Target, a DUF4326 domain-containing protein: MSPKRVQRTRNTTPGMLPGAVYVGRPTKWGNPWRITPETNHAMPFGRGAVVHHITEDAILGHFAAADAAHWAVQAYRRDLTDELVAAARAELRGRDLACWCRLDQPCHGDVLLAIANDLEGQHV

Starting antibody Fv: VH: QVQLVQSGAEVKKPGASVKVSCKAFGYTFTLNPIHWVRQAPGQGLEWVGWIIPESGNTRYAQKFQGRVTMTRDTSISTAYMELSRLRSDDTAVYYCARTSLLLPGFGFAYWGQGTMVTVSS VL: DIQMTQSPSSVSASVGDRVTIACQASQSIGSYLNWYQQRPGKAPQLLIYKASSLLSGVPSRFSGSGSGTDFTLTINSLQPEDFATYYCQQSDPYSVTFGGGTKLEIK

Predicted complex (target, then binder):
């Protein structure tokens, strides 16, 4: 059975996802890039969102709302360290990964799955 | 292993359109954008735009706005770039490329083999 | 709309030489600059990402440096296979810009 993402929700107790590793904040695996809906309706993409860093007061950019999850994940990937990559290979290989992200959206858990299970076969 | 395989060479007349395909292998097609880059004979690299396979949303370089359309078919892991109202100076090799999910930054770690498009009368 | 200015446009050098190629961005791009090698008739290949990090398998004679607007690619002790064209590239979520290229020719 291939490791997969599983969704943690408010209706999920800690024991309902046995064998899964929680990879959301505040764990070391969490994505520090947050998505905030854009209140300005003049965005060229219709509904917008800002992708920004929760602690560094940094903005990646302003995107269409439908693309914001994608870009939050790309920012996570951009900021990967050798230490976190090594940890993912050591600790997450073969494990299901749990986070709050919906399964139909891009999630940093997808990056961690790929790294831990060597899905692209590439070295950093 | 990750691989991008493009459609074959095309010869077109001025005013026609061309549609180049890029089929992805060895990864989950929807995770990374597909970029298109062209190179006229003896010239440098020129970014055309990107498509996000998940949403189908695109962004085009200003030079190509209004003439390029990028699409995808996620069921066959294939991206397309269509360039309309072709001119002789559109003669170039057209590449698809993508970033690596495993590398920091937005460098293009994977490239298709290129598709030569020749526009001549 | 970031412009990338690459210099020189060509350089003649001998095996064993040291070559330095410069790339300048029209505004700060932090460290988000990439370097590519392109051999004739082939697609470009990523050499260096994030200004100074070598892709796996790239020989250690290649090095990159810089941040902000000014970047350098250095090749120490040129080998015959290094005679190719080199491109710098900035990439951000909105757009991608390549430098004009530097053709490295055998003297």
């Amino acid at each position: 059975m291939s490791p997969k993402r599983v969704q943690r929700t408010r209706n999920t107790t800690p024991g309902m996802l046995p064998g899964a590793v929680y990879v959301g904040r505040p764990t070391k695996w969490g994505n520090p890039w947050r998505i905030t809906p854009e209140t300005n309706h003049a965005m060229p993409f219709g509904r917008g969102a800002v992708v920004h860093h929760i602690t560094e007061d940094a903005i990646l950019g302003h995107f269409a709302a439908a693309d914001a999850a994608h870009w939050a994940v790309q920012a996570y990937r951009r900021d990967l360290t050798d230490e976190l990559v090594a940890a993912a290979r050591a600790e997450l290989r073969g494990r299901d990964l749990a986070c709050w992200c919906r399964l139909d959206q891009p999630c940093h858990g997808d990056v961690l799955l790929a790294i831990a299970n060597d899905l692209e076969g590439q070295h950093v | 292993q990750v691989q991008l395989v493009q459609s074959g060479a095309e010869v077109k007349k001025p005013g026609a359109s061309v549609k180049v395909s890029c089929k992805a292998f060895g990864y989950t097609f929807t995770l990374n954008p597909i970029h298109w880059v062209r190179q006229a004979p003896g010239q440098g690299l020129e970014w055309v735009g990107w498509i996000i396979p998940e949403s189908g949303n695109t962004r085009y370089a200003q030079k190509f706005q209004g003439r390029v359309t990028m699409t995808r078919d996620t069921s066959i892991s294939t991206a397309y770039m269509e360039l309309s109202r072709l001119r002789s100076d559109d003669t170039a090799v057209y590449y698809c490329a993508r970033t690596s999910l495993l590398l920091p930054g937005f460098g293009f770690a994977y490239w298709g083999q290129g598709t030569m498009v020749t526009v001549s009368s | 709309d970031i412009q990338m200015t690459q210099s020189p446009s060509s350089v003649s050098a001998s095996v064993g030489d040291r070559v330095t190629i410069a790339c300048q961005a029209s505004q700060s791009i932090g460290s988000y600059l990439n370097w590519y090698q392109q051999r004739p008739g082939k697609a470009p290949q990523l050499l260096i990402y994030k200004a100074s990090s070598l892709l796996s398998g790239v020989p250690s004679r290649f090095s990159g440096s810089g941040s902000g607007t000014d970047f350098t690619l250095t090749i120490n002790s040129l080998q015959p296979e290094d005679f190719a064209t080199y491109y710098c590239q900035q990439s951000d979520p909105y757009s991608v810009t390549f430098g004009g290229g530097t053709k490295l020719e055998i003297k």

The antibody's heavy chain meets a helical face of the target at D67, H70, W71 and R77, and its CDR-H3 reaches target A114, I115 and E120. The light chain contacts target L60 to F63 and R78. Numbering is sequential along each chain. All structures and binding effects here are computed, not measured.

## Light-chain 32

Does Y to W at light-chain position 32 strengthen, weaken or preserve binding?

Prediction: Preserves it, and the start remains the running best. Either ring rests against target R78 from CDR-L1, so the larger one seems to add little.

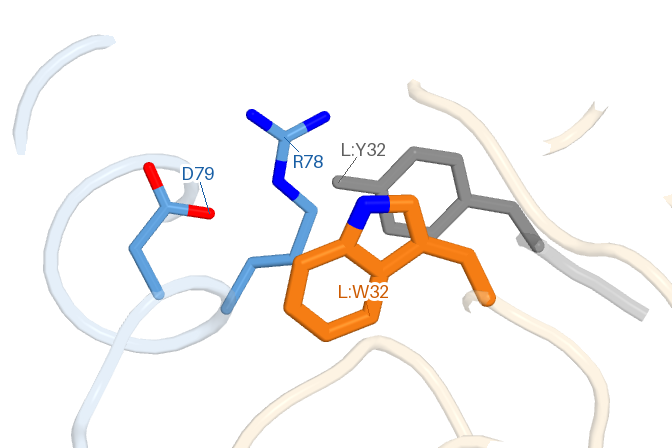
Y to W at light-chain position 32 beside target R78 and D79, with the old side chain gray, the new one orange and the target blue. In every panel, a dashed line is a polar contact in that particular model; the description keeps to bonds found in a majority of the models.

## Heavy-chain 102

Is L to V at heavy-chain position 102 a neutral change?

Prediction: No, it's highly beneficial, and this mutant becomes the running best. This CDR-H3 residue keeps target A114, I115 and Q122 but loses E120, while heavy-chain G105 gains a backbone-to-backbone hydrogen bond with target R78. The shorter side chain may let the loop settle better.

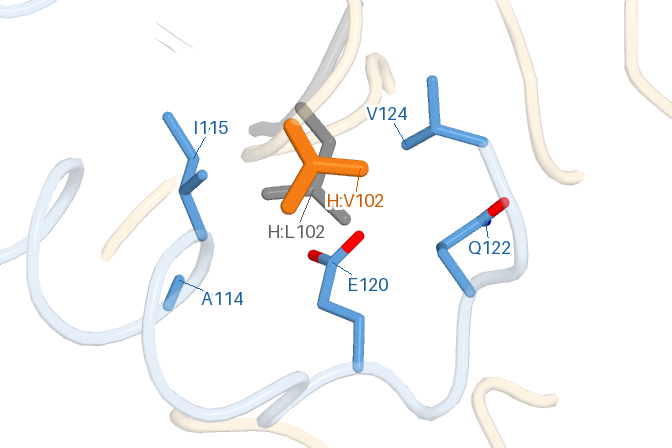
L to V at heavy-chain position 102, with target A114, I115, E120 and Q122.

## Heavy-chain 103

Is the mutant with L to E at heavy-chain position 103 a better binder than the running best?

Prediction: No, it's far poorer. The leucine's backbone hydrogen-bonds to target R77, which glutamate hardly reaches, and heavy-chain G105 loses its bonds to target R77 and R78. The charge may unsettle this stretch of CDR-H3.

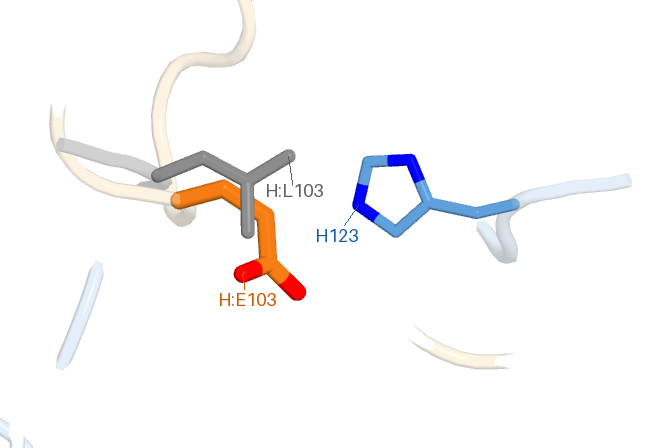
L to E at heavy-chain position 103, with target H123.

## Heavy-chain 103, phenylalanine

Does L to F at heavy-chain position 103 strengthen, weaken or preserve binding?

Prediction: Weakens it. The backbone bond to target R77 goes again, as does the bond between heavy-chain G105 and target R78. Hydrophobicity alone appears insufficient here.

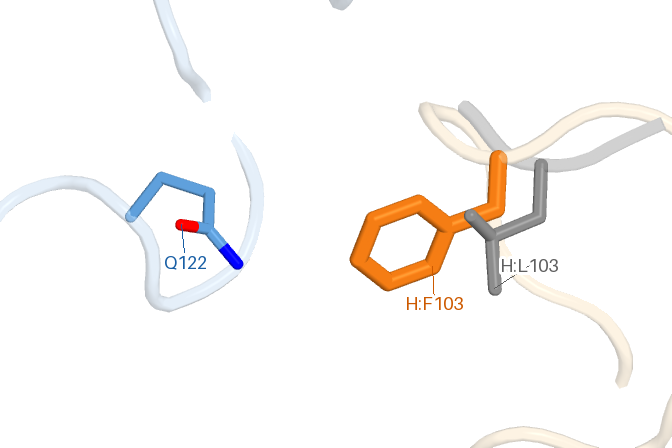
L to F at heavy-chain position 103, with target Q122.

## Heavy-chain 101

Is L to K at heavy-chain position 101 neutral for binding?

Prediction: No, it's highly detrimental. This CDR-H3 leucine lies against target A114 and E120, with a backbone hydrogen bond to the latter. The mutant cannot be placed reliably, so a penalty for burying charge is only a possible explanation.

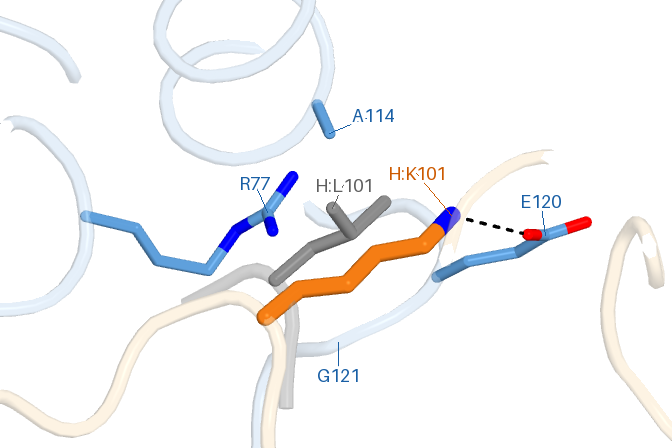
L to K at heavy-chain position 101, with target R77, A114 and E120.

## Heavy-chain 50, 99 and 101

Do heavy-chain W to M at position 50, T to Y at position 99 and L to H at position 101 together make a better binder?

Prediction: No, a far poorer one. The original residues respectively touch target W71, hydrogen-bond to target R77, and meet target A114 and E120. The mutant's binding geometry is uncertain, and no single substitution can be blamed.

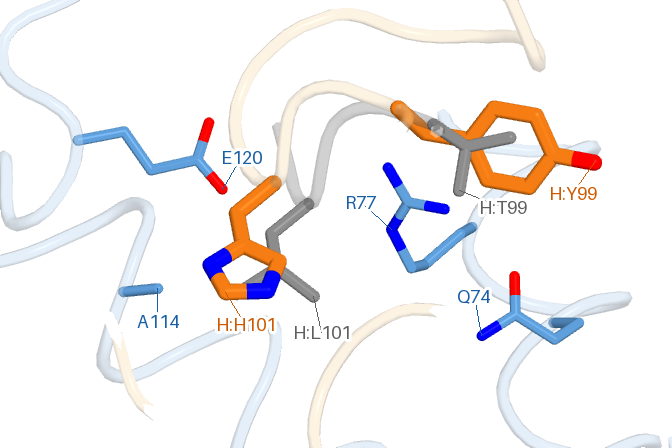
Heavy-chain L to H at position 101 and T to Y at position 99, with target Q74, R77, A114 and E120.

## Heavy-chain 103, tryptophan

What is the best estimate for L to W at heavy-chain position 103: stronger, weaker or unchanged binding?

Prediction: Much weaker. The antibody shifts, and both this residue and heavy-chain S100 lose their backbone bonds to target R77. Tryptophan only grazes target E120, perhaps because it is too bulky for the original arrangement.

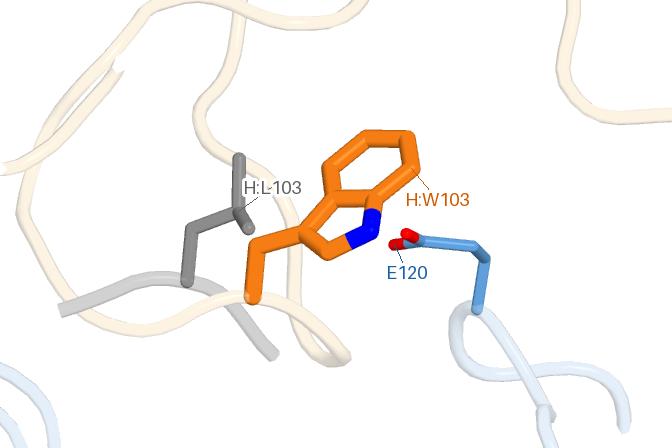
L to W at heavy-chain position 103, with target E120.

## Heavy-chain 54

Is E to Y at heavy-chain position 54 a neutral change?

Prediction: No, it's beneficial, and it joins the running best. The CDR-H2 glutamate touches only target P106. Tyrosine covers target Q105 and P106 and hydrogen-bonds to the backbone of D104, suggesting that both ring and hydroxyl suit this loop.

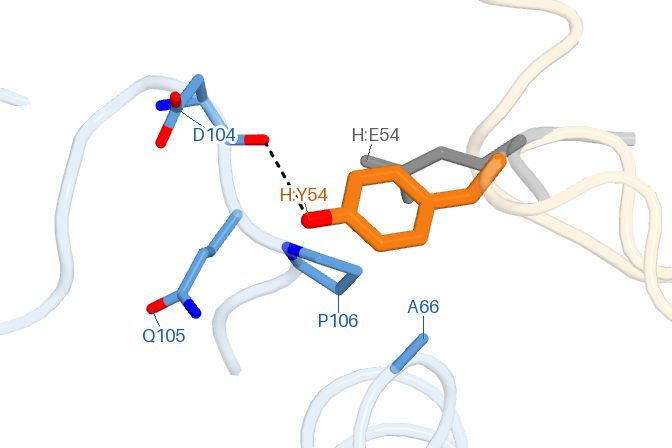
E to Y at heavy-chain position 54, with target D104, Q105 and P106.

## Heavy-chain 55

Does S to H at heavy-chain position 55 improve on the running best?

Prediction: No, it gives a far poorer binder. This CDR-H2 serine hydrogen-bonds to target D67. Histidine may be too large to take its place, though no dependable model of the complex is available to confirm that.

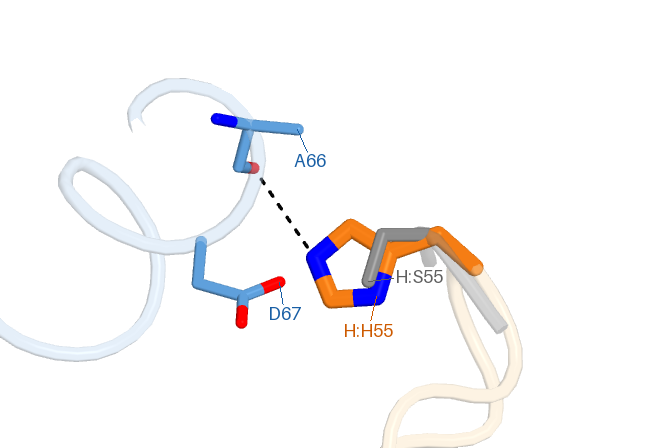
S to H at heavy-chain position 55, with target A66 and D67.

## Heavy-chain 101, phenylalanine

Does L to F at heavy-chain position 101 strengthen, weaken or preserve binding?

Prediction: Preserves it, so leucine stays. Phenylalanine keeps target V111 and the backbone bond to E120, trading A114 for V73 and D110. This patch apparently accepts either hydrophobic shape.

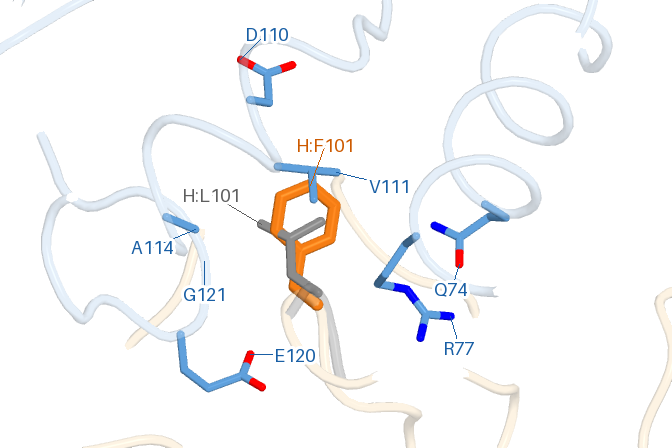
L to F at heavy-chain position 101, with target D110, V111, A114 and E120.

## Heavy-chain 33 and 106, light-chain 92

Is it neutral to combine P to T at heavy-chain position 33, F to D at heavy-chain position 106 and D to S at light-chain position 92?

Prediction: No, it's beneficial, and all three enter the running best. In CDR-H1, threonine hydrogen-bonds to target H70, where proline only packs. The CDR-H3 aspartate gives up phenylalanine's packing against target Q74 and R78, and light-chain position 92 has no lasting target contact either way. The new bond may help, but the contributions cannot be separated.

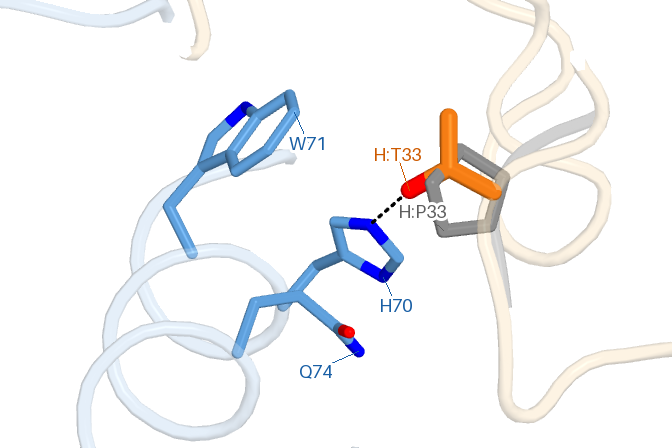
P to T at heavy-chain position 33, with target H70, W71 and Q74.

## Heavy-chain 100

Is the mutant with S to T at heavy-chain position 100 a better binder than the running best?

Prediction: No, it's poorer. Serine hydrogen-bonds to target E120 and, through its backbone, to R77. Threonine holds neither, and the antibody moves, suggesting little room for an extra methyl group in this part of CDR-H3.

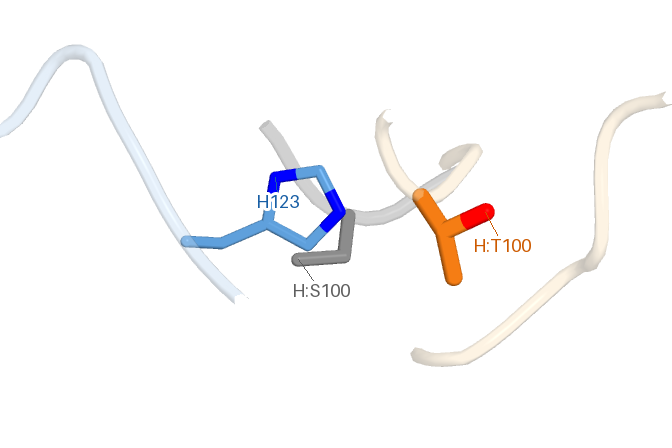
S to T at heavy-chain position 100, with target H123 and the old binder laid onto the new pose.

## Heavy-chain 33, 50 and 105

Do heavy-chain T to L at position 33, W to E at position 50 and G to D at position 105 together strengthen, weaken or preserve binding?

Prediction: They weaken it. Leucine touches target H70 and W71 but cannot keep threonine's hydrogen bond. Glutamate loses most of tryptophan's contact with target W71, and aspartate loses glycine's backbone bond with target R78. Any of these could contribute.

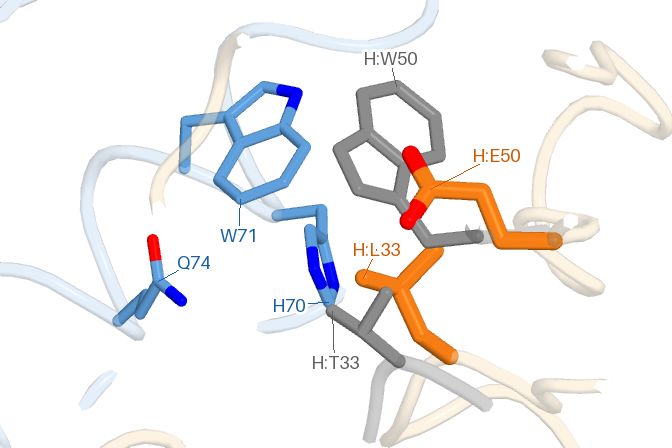
Heavy-chain T to L at position 33 and W to E at position 50, with target H70, W71 and Q74.

## Light-chain 56

Is S to T at light-chain position 56 a neutral change?

Prediction: Yes, neutral, and serine stays. Both CDR-L2 residues merely brush target H123, with threonine also near V124, so the position is probably too peripheral to matter much.

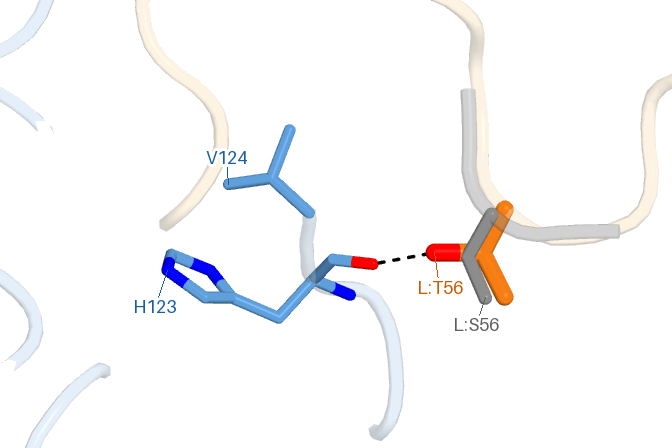
S to T at light-chain position 56, with target H123 and V124.

## Heavy-chain 102, alanine

Does V to A at heavy-chain position 102 give a better binder than the running best?

Prediction: No, they're on par, and valine stays. Alanine retains target A114 and I115 while losing E120 and Q122. A compact contact with the hydrophobic pair seems to be enough.

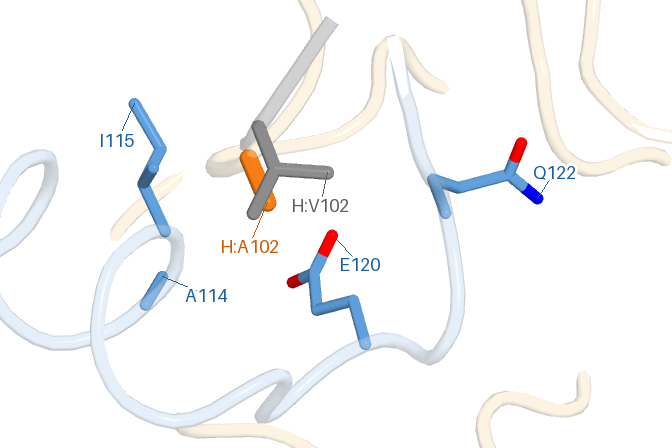
V to A at heavy-chain position 102, with target A114, I115, E120 and Q122.

## Light-chain 93

Does P to I at light-chain position 93 strengthen, weaken or preserve binding?

Prediction: Weakens it. Both CDR-L3 residues sit against target L60, F63 and W71, so local contacts do not explain the result. Farther away, heavy-chain T99 and Y110 lose hydrogen bonds to target R77 and E120, respectively.

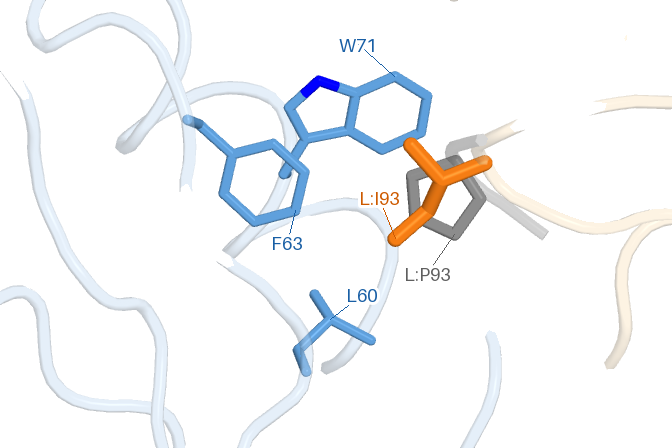
P to I at light-chain position 93, with target L60, F63 and W71.

## Heavy-chain 102, light-chain 92 and 94

Is it neutral to combine V to L at heavy-chain position 102, S to D at light-chain position 92 and Y to N at light-chain position 94?

Prediction: No, it's highly detrimental. Leucine exchanges target I115 and Q122 for D118 and L119, and aspartate just skims target L60. Asparagine loses tyrosine's packing against target G61 and its bond to the H62 backbone. Leucine's earlier showing makes it a suspect, but its share here is unknown.

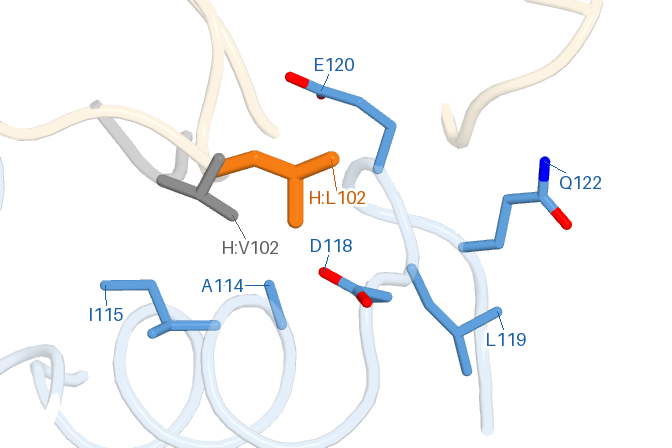
V to L at heavy-chain position 102, with target A114, I115, D118, L119, E120 and Q122.

## Which design ranks highest?

The last running best is predicted to bind far better than the start. It carries heavy-chain T33, Y54, V102 and D106, and light-chain S92.

Its sequence: VH: QVQLVQSGAEVKKPGASVKVSCKAFGYTFTLNTIHWVRQAPGQGLEWVGWIIPYSGNTRYAQKFQGRVTMTRDTSISTAYMELSRLRSDDTAVYYCARTSLVLPGDGFAYWGQGTMVTVSS VL: DIQMTQSPSSVSASVGDRVTIACQASQSIGSYLNWYQQRPGKAPQLLIYKASSLLSGVPSRFSGSGSGTDFTLTINSLQPEDFATYYCQQSSPYSVTFGGGTKLEIK

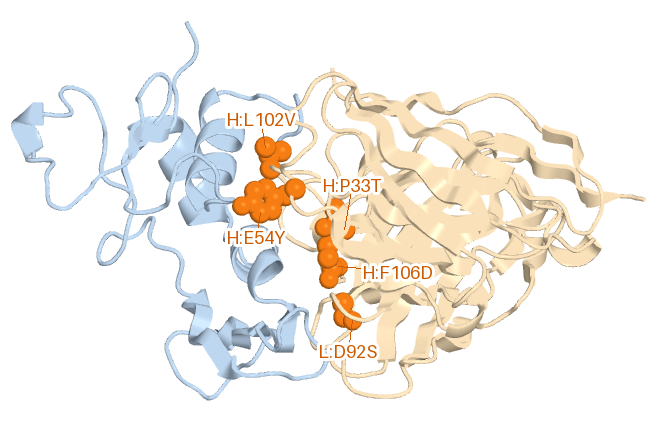
The final complex, target pale blue and binder pale orange, with side chains that differ from the start as orange spheres.

## What does this target want from a binder?

The predictions favor a CDR-H3 that hydrogen-bonds to target R77, R78 and E120. On the heavy chain, that means serine at 100, hydrophobic leucine or phenylalanine at 101, compact valine or alanine at 102, and leucine at 103.

They also favor heavy-chain Y54 against target D104 to P106, and the small hydroxyl-bearing heavy-chain S55 at target D67. Light-chain P93 suits the hydrophobic patch at target L60, F63 and W71. Heavy-chain T33, W50 and G105 and light-chain Y94 look useful, though they are tested only in combinations.

The computed results argue against charge at heavy-chain 101 or 103, aromatic rings at 103, and extra bulk at 55, 100 or 102.